A binder for this MarR family transcriptional regulator has to cover a chemically mixed site, where leucine, valine and aromatic side chains lie close to arginines and other polar groups. The problem is to bury the oily surface while leaving the polar groups with partners or access to water. All structures and binding effects described here are computed, not measured in a laboratory.

Target sequence: MDTAPLLLENQICFRVYSLEKSIMAAYKPILRALGLTYPQYLVMLVLWEKGESTIGGLCESLGLDTGTVSPLVKRMEKSGLVERHRQPADERTVVVVLTEKGSRLRQEAVQVPHMIGNCLFGSAGGFDLVSYNRLRTALDEALQALQAHAGLDLET

Starting minibinder, 68 residues: PNLDFDNMTKREILRAVLAAADKAVARYLSGKLPEAEFQHVDEAFQGYVYHGRLSEEQREHIREMLAQ

Predicted structure:
């Protein structure tokens, strides 16, 4: 019986795993200059766009559960980036808002997407839209296929 | 499509820019889009995605690509 299907280099999923690790490595020095980890950066992206969000809203935006988001936000509060406030009308609802420090960090962060884009899709001739589009659409299609297979409904 | 960029959210504008990029890349790779038109969409894409800006000329390039 040929075991070539089990060769590590034959695993498409290992390529995705390796890509994620490589992307995180590229982010690490860039985000360290901002005092952020990658998950914290994602929370900040939501808050810079929306101004504030509930913990539930962050979970929905990021595709993460409360057990992941709540401790993350608590650490960000300790770092002075955000504040958590319970709503007076419903104390089970926690609203996350930017501090002044968190708001000002936005200006330093505007360069991050371009820096990462250059790492992933830059070439001697500049930004490569074909390479960007190829990767984005392949990832989107794979994610949609896996969600449909798992019975998840992203449509209303 | 006659998109009204001034009344669109940032997310709506991004979706339009990505849709135009999808069309432009597909037509460019099939040989059906001149290099100059592809470059206009590429510049508009980068302008919005990396700088949050679309000039009126770039907005028109996005509209034209989506209409094809």
């Amino acid at each position: 019986m040929d075991t070539a299907p089990l060769l590590l280099e034959n695993q498409i999923c290992f390529r995705v795993y390796s890509l994620e690790k490589s992307i995180m490595a590229a982010y690490k020095p860039i985000l360290r200059a901002l005092g952020l980890t990658y998950p914290q950066y994602l929370v900040m992206l939501v808050l810079w766009e929306k101004g504030e969000s509930t913990i539930g809203g962050l979970c929905e935006s990021l595709g993460l559960d409360t057990g992941t988001v709540s401790p993350l936000v608590k650490r960000m509060e300790k770092s002075g980036l955000v504040e958590r406030h319970r709503q007076p009308a419903d104390e089970r609802t926690v609203v996350v808002v930017l501090t002044e420090k968190g708001s000002r960090l936005r200006q330093e962060a505007v360069q991050v997407p371009h820096m990462i884009g250059n790492c992933l899709f830059g070439s001697a001739g500049g930004f490569d839209l074909v390479s960007y589009n190829r990767l984005r659409t392949a990832l989107d299609e794979a994610l949609q296929a896996l969600q449909a297979h798992a019975g998840l409904d992203l449509e209303t | 499509p006659n998109l009204d960029f001034d009344n669109m959210t940032k997310r709506e504008i991004l979706r339009a820019v990505l849709a135009a990029a999808d069309k432009a890349v597909a037509r460019y790779l099939s040989g059906k889009l001149p290099e100059a038109e592809f470059q206009h969409v590429d510049e508009a894409f980068q302008g919005y995605v990396y700088h949050g800006r679309l000039s009126e000329e770039q907005r028109e390039h996005i509209r034209e690509m989506l209409a094809q």

The binder meets the site with two helices. The first runs past the target's Leu129, Val130 and Arg136, while the second lies against Phe127, Leu129, Tyr132 and the stretch from Pro113 to Gly117. Each variant is made from the best design so far, called the parent sequence, and compared with it. Substitutions always refer to the binder.

## Variant 1: Leu29Glu/Tyr50Phe

With Leu29Glu/Tyr50Phe, predicted binding is improved. On the first helix, Glu29 keeps leucine's contact with the target's Val130 and adds a salt bridge to Arg134. On the second, Phe50 sits against the target's Pro113, His114, Gly117 and Phe127 as tyrosine did, but has no hydroxyl to accommodate. The binder's His51 also gains contact with His114. Either substitution could be responsible, and both enter the parent sequence.

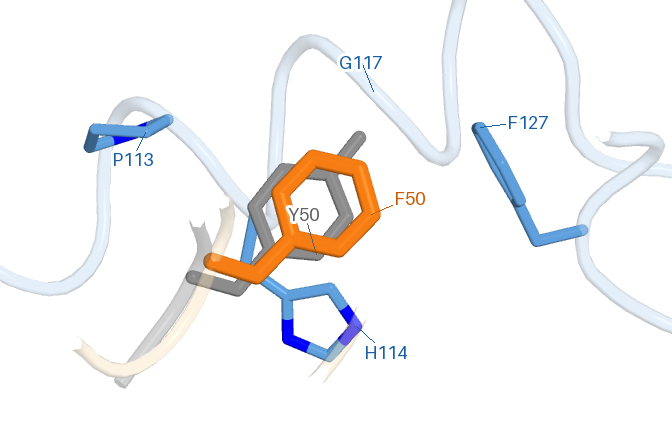
Tyr50Phe beside the target's Pro113, His114, Gly117 and Phe127, with the old side chain gray, the new one orange and target residues blue. Dashes in these pictures mark polar contacts in a single prediction; the text counts only contacts that most of the models share.

## Variant 2: Ala21Val

Ala21Val ranks better. Alanine on the first helix only grazes the target's Leu129 and Asn133, whereas valine rests against both. Its extra methyl groups probably fill a gap, although the binder's Val25 loses its own contact with Leu129. Val21 is carried forward.

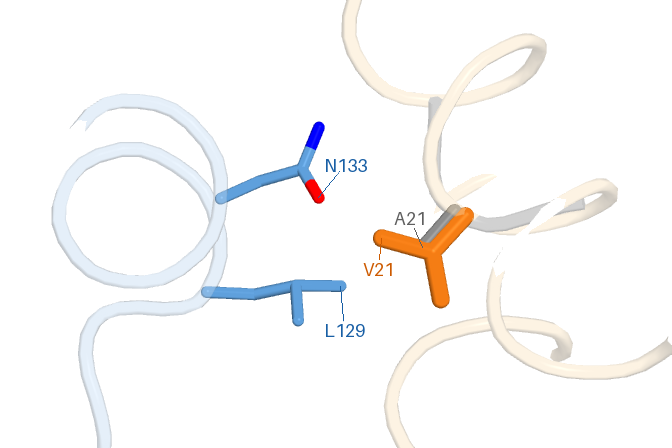
Ala21Val with the target's Leu129 and Asn133.

## Variant 3: Leu18Asp/Gln46Tyr

The predicted effect of Leu18Asp/Gln46Tyr is strongly negative. In the parent sequence, Leu18 on the first helix lies against the target's Arg136, and Gln46 on the second against Phe127. The variant has no reliable modelled pose, so its contacts cannot be read or the blame divided.

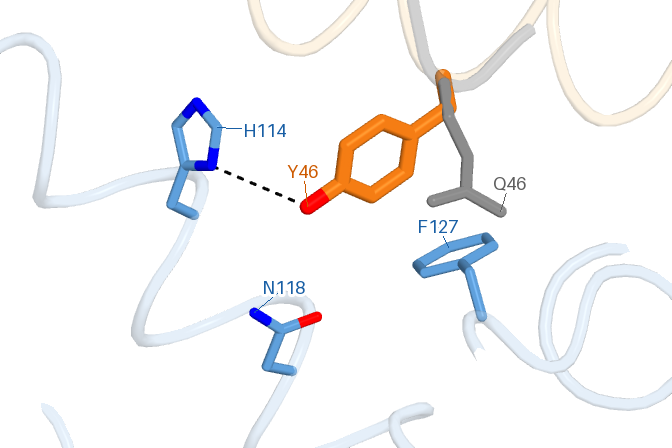
Gln46Tyr with the target's His114, Asn118 and Phe127.

## Variant 4: Leu18Asp/Asp42Ala

Leu18Asp/Asp42Ala is expected to hurt. Asp18 still touches the target's Arg136, though with less hydrocarbon surface than leucine offers. On the second helix, Ala42 hardly reaches the target's Leu129, which aspartate contacted. Both substitutions shrink a side chain, and this pair alone cannot show which matters.

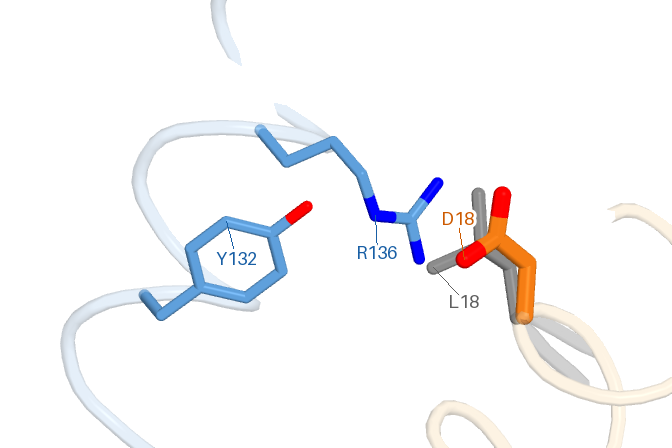
Leu18Asp with the target's Tyr132 and Arg136.

## Variant 5: Gln46Tyr

On its own, Gln46Tyr ranks far worse. A bulky ring replaces the flexible glutamine beside the target's Phe127, and the model no longer settles on a trustworthy arrangement. Crowding is possible, but there are no dependable contacts to confirm it.

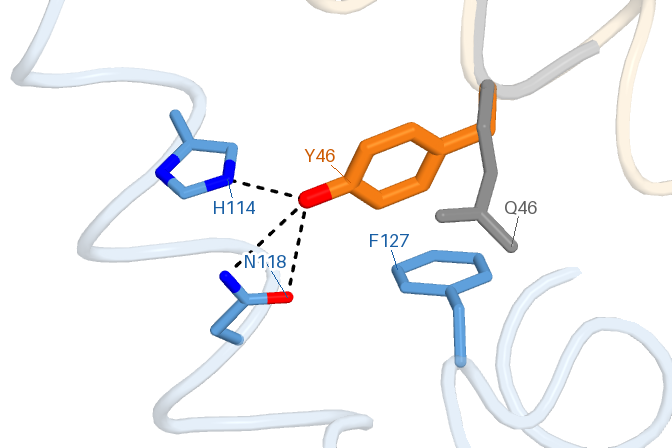
Gln46Tyr near the target's His114, Asn118 and Phe127.

## Variant 6: Asp42Ala/Gln46Tyr

Asp42Ala/Gln46Tyr leaves predicted binding essentially unchanged. Here Tyr46 lies against the target's Phe127 and hydrogen bonds to Asn118. Meanwhile, Ala42 only brushes Leu129, and the binder's Phe38 loses contact with Val130. Tyrosine can therefore fit in some settings, perhaps because a smaller neighbor one helical turn away lets the interface adjust. The parent sequence stays as it is.

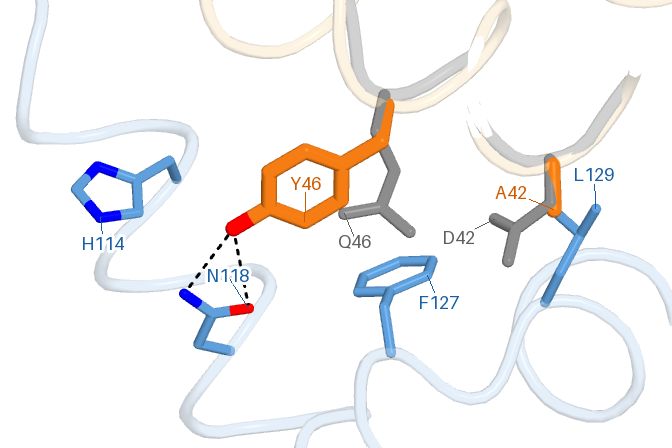
Gln46Tyr and Asp42Ala with the target's His114, Asn118, Phe127 and Leu129.

## Variant 7: Gln46Tyr/His51Asn

The modelled interaction gets weaker with Gln46Tyr/His51Asn. Tyr46 keeps the contact with the target's Phe127 and hydrogen bonds to His114 and Asn118. Asn51 also hydrogen bonds to His114, replacing the packing that histidine supplied. The new bonds do not explain the decline, though such bonds often gain little because their partners must first give up water.

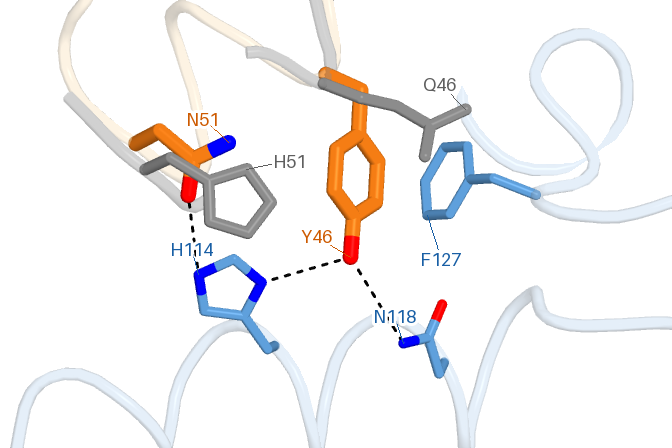
Gln46Tyr and His51Asn with the target's His114, Asn118 and Phe127.

## Variant 8: Asp42Ala

Asp42Ala alone ranks about the same as the parent sequence and is not kept. Most of the contact with the target's Leu129 disappears. Either aspartate contributes little here, or removing a charge from beside a nonpolar residue offsets the lost packing.

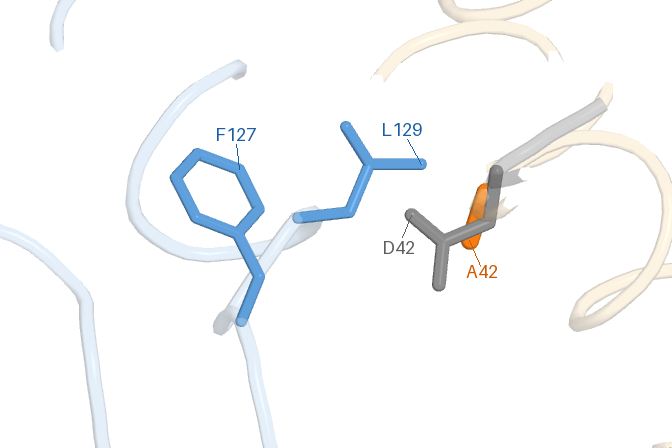
Asp42Ala with the target's Phe127 and Leu129.

## Variant 9: Leu18Asp

Predicted binding is sharply reduced by Leu18Asp alone. Aspartate stays against the target's Arg136 and even forms a salt bridge with it, but that does not make up for losing leucine. Arginine has a hydrocarbon stem that leucine can cover, and the binder's Asp22 already pairs with its charge. A second acid nearby may repel the first, and aspartate is also a poorer helix former.

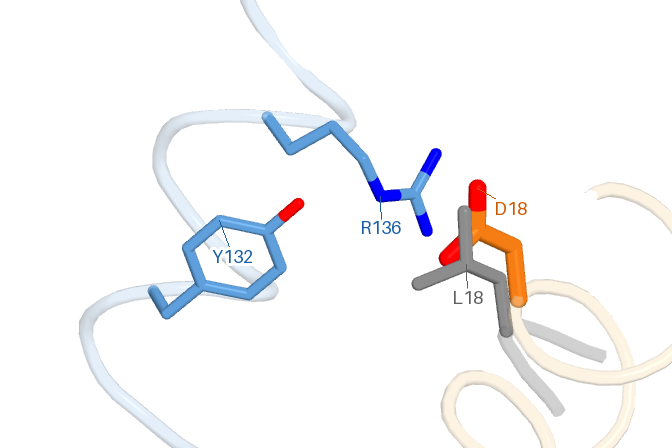
Leu18Asp beside the target's Tyr132 and Arg136.

## Variant 10: Val21Asn

Val21Asn is expected to hurt badly. Valine's contacts with the target's Leu129 and Asn133 give way to an uncertain pose. Asparagine is similar in size but polar, so together with the gain over alanine, this suggests that the spot needs nonpolar bulk.

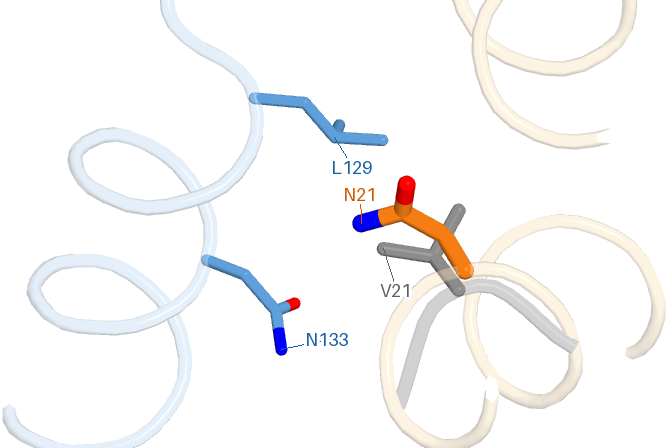
Val21Asn, laid onto the earlier design's pose, with the target's Leu129 and Asn133.

## Variant 11: Asp42Asn

For Asp42Asn, the predicted effect is positive. Asparagine preserves the contact with the target's Leu129 and adds a hydrogen bond to the backbone of Phe127, a loop residue. Its amide can donate a hydrogen bond, which a charged aspartate cannot. Since alanine also removed the charge and gained nothing, the new bond with packing intact is the likely benefit. Asn42 joins the parent sequence.

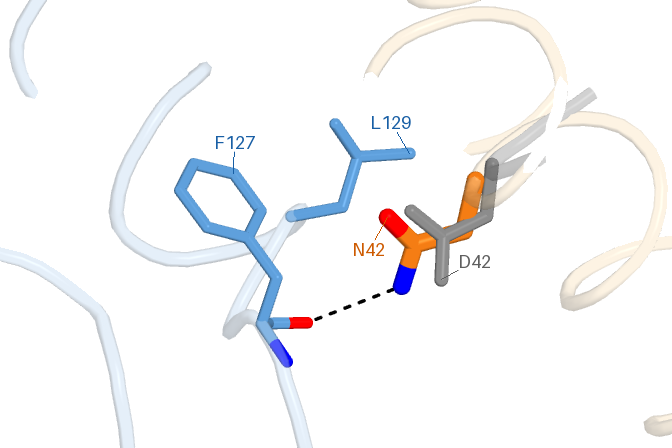
Asp42Asn with the target's Phe127 and Leu129.

## Variant 12: Pro1Met

Pro1Met makes no appreciable difference to predicted binding. This residue sits in a loop at the start of the binder, and neither side chain makes lasting contact with the target. Proline stays.

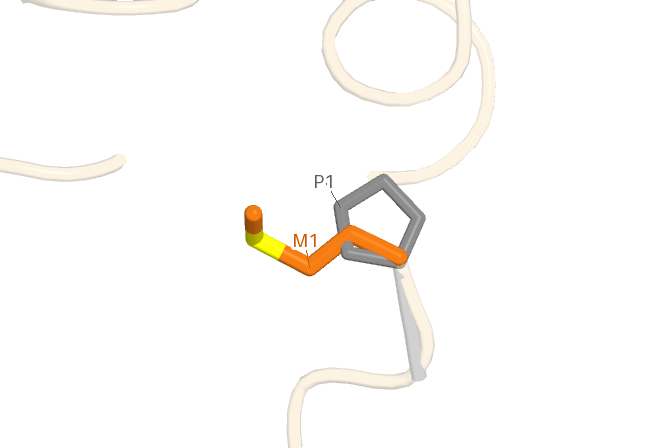
Pro1Met, with no target residue close enough to be drawn.

## Variant 13: Gln46Ile

Gln46Ile ranks worse. Isoleucine touches the target's Phe127 just as glutamine does, so the contacts offer no explanation. Its branched shape may suit the space less well than a slender, flexible chain.

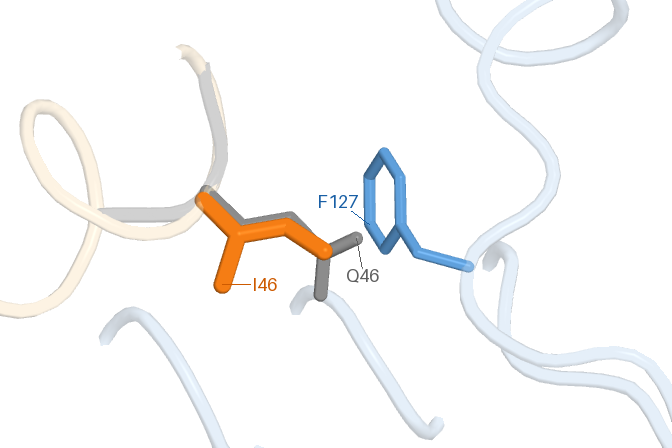
Gln46Ile with the target's Phe127.

## Variant 14: Phe45Tyr

Phe45Tyr weakens the modelled interaction. The ring on the second helix still lies among the target's Phe127, Leu129 and Tyr132, and the added hydroxyl hydrogen bonds to Tyr132. The binder's Val25 also regains contact with Leu129. Fitting a polar group into this largely nonpolar setting may cost more than these additions return.

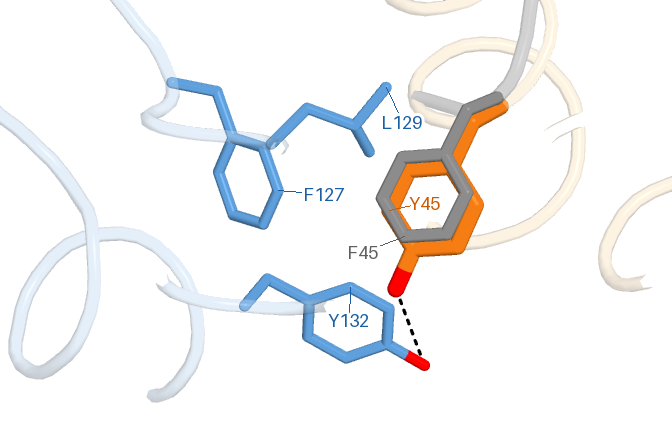
Phe45Tyr with the target's Phe127, Leu129 and Tyr132.

## Variant 15: Phe38Ala

With Phe38Ala, predicted binding is reduced. Phenylalanine on the second helix covers the target's Leu129 and Val130, while alanine holds no stable contact with the target. The binder's Val25 picks up Leu129 again, apparently too little to replace the ring.

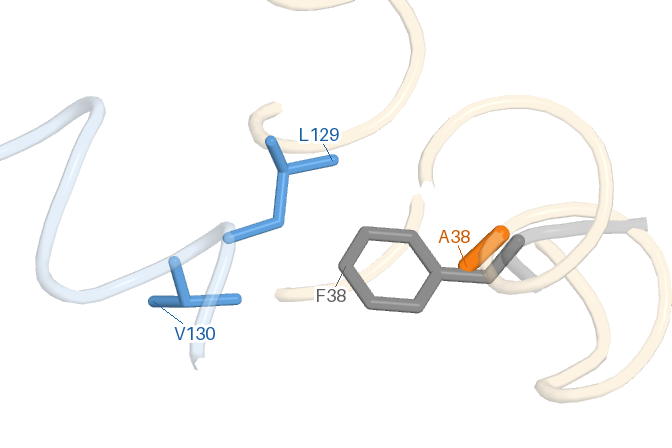
Phe38Ala with the target's Leu129 and Val130.

## Variant 16: Leu18Asp/Gln46Tyr

Made from the parent sequence that now carries Asn42, Leu18Asp/Gln46Tyr ranks worse. This time the pose is interpretable: Asp18 touches the target's Arg136, and Tyr46 lies against Phe127 and Asn118, hydrogen bonding to the latter. The decline is smaller than before, and it fits the earlier results for each substitution without singling out either.

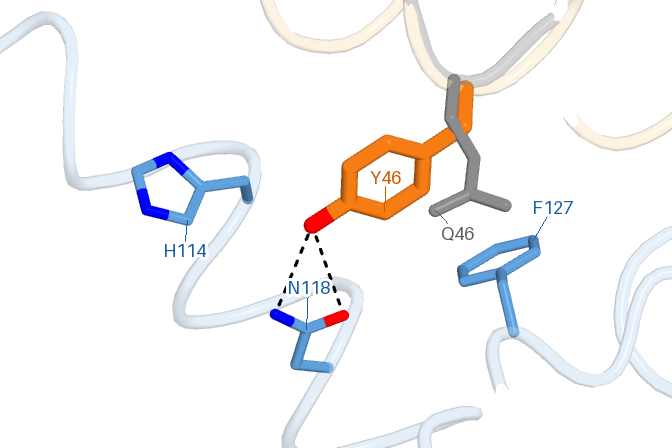
Gln46Tyr alongside the target's His114, Asn118 and Phe127.

## What the target wants

The best design overall is variant 11, carrying Ala21Val/Leu29Glu/Asp42Asn/Tyr50Phe. It ranks far better than the starting design, and its interface is predicted with confidence.

Final sequence: PNLDFDNMTKREILRAVLAAVDKAVARYESGKLPEAEFQHVNEAFQGYVFHGRLSEEQREHIREMLAQ

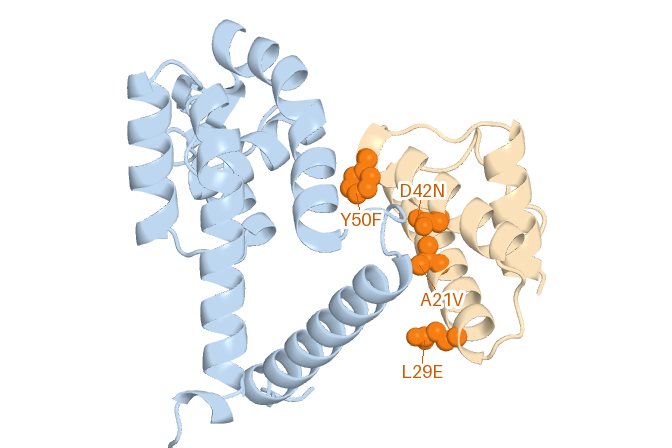
The final complex, with the target pale blue, the binder pale orange and the side chains that differ from the start as orange spheres.

The predictions favor nonpolar cover for the target's Phe127, Leu129, Val130 and Tyr132, supplied by the binder's Val21, Val25, Phe38 and Phe45, along with leucine at position 18 against the target's Arg136. Beside the target's Phe127, they favor a small neutral hydrogen bond donor at binder position 42 and glutamine at position 46.

Around this core, the binder's Arg11, Asp22 and Glu29 pair with the target's Glu49, Arg136 and Arg134, respectively, and its Phe50 and His51 lie against His114. These contacts are not tested singly, and Glu29 and Phe50 are supported only as a pair.

The predictions argue against aspartate at binder position 18, asparagine at 21, trimming the ring at 38 and adding a hydroxyl at 45. At position 46, isoleucine is disfavored and tyrosine at best breaks even. A new hydrogen bond or salt bridge looks most promising where it leaves the existing nonpolar packing intact.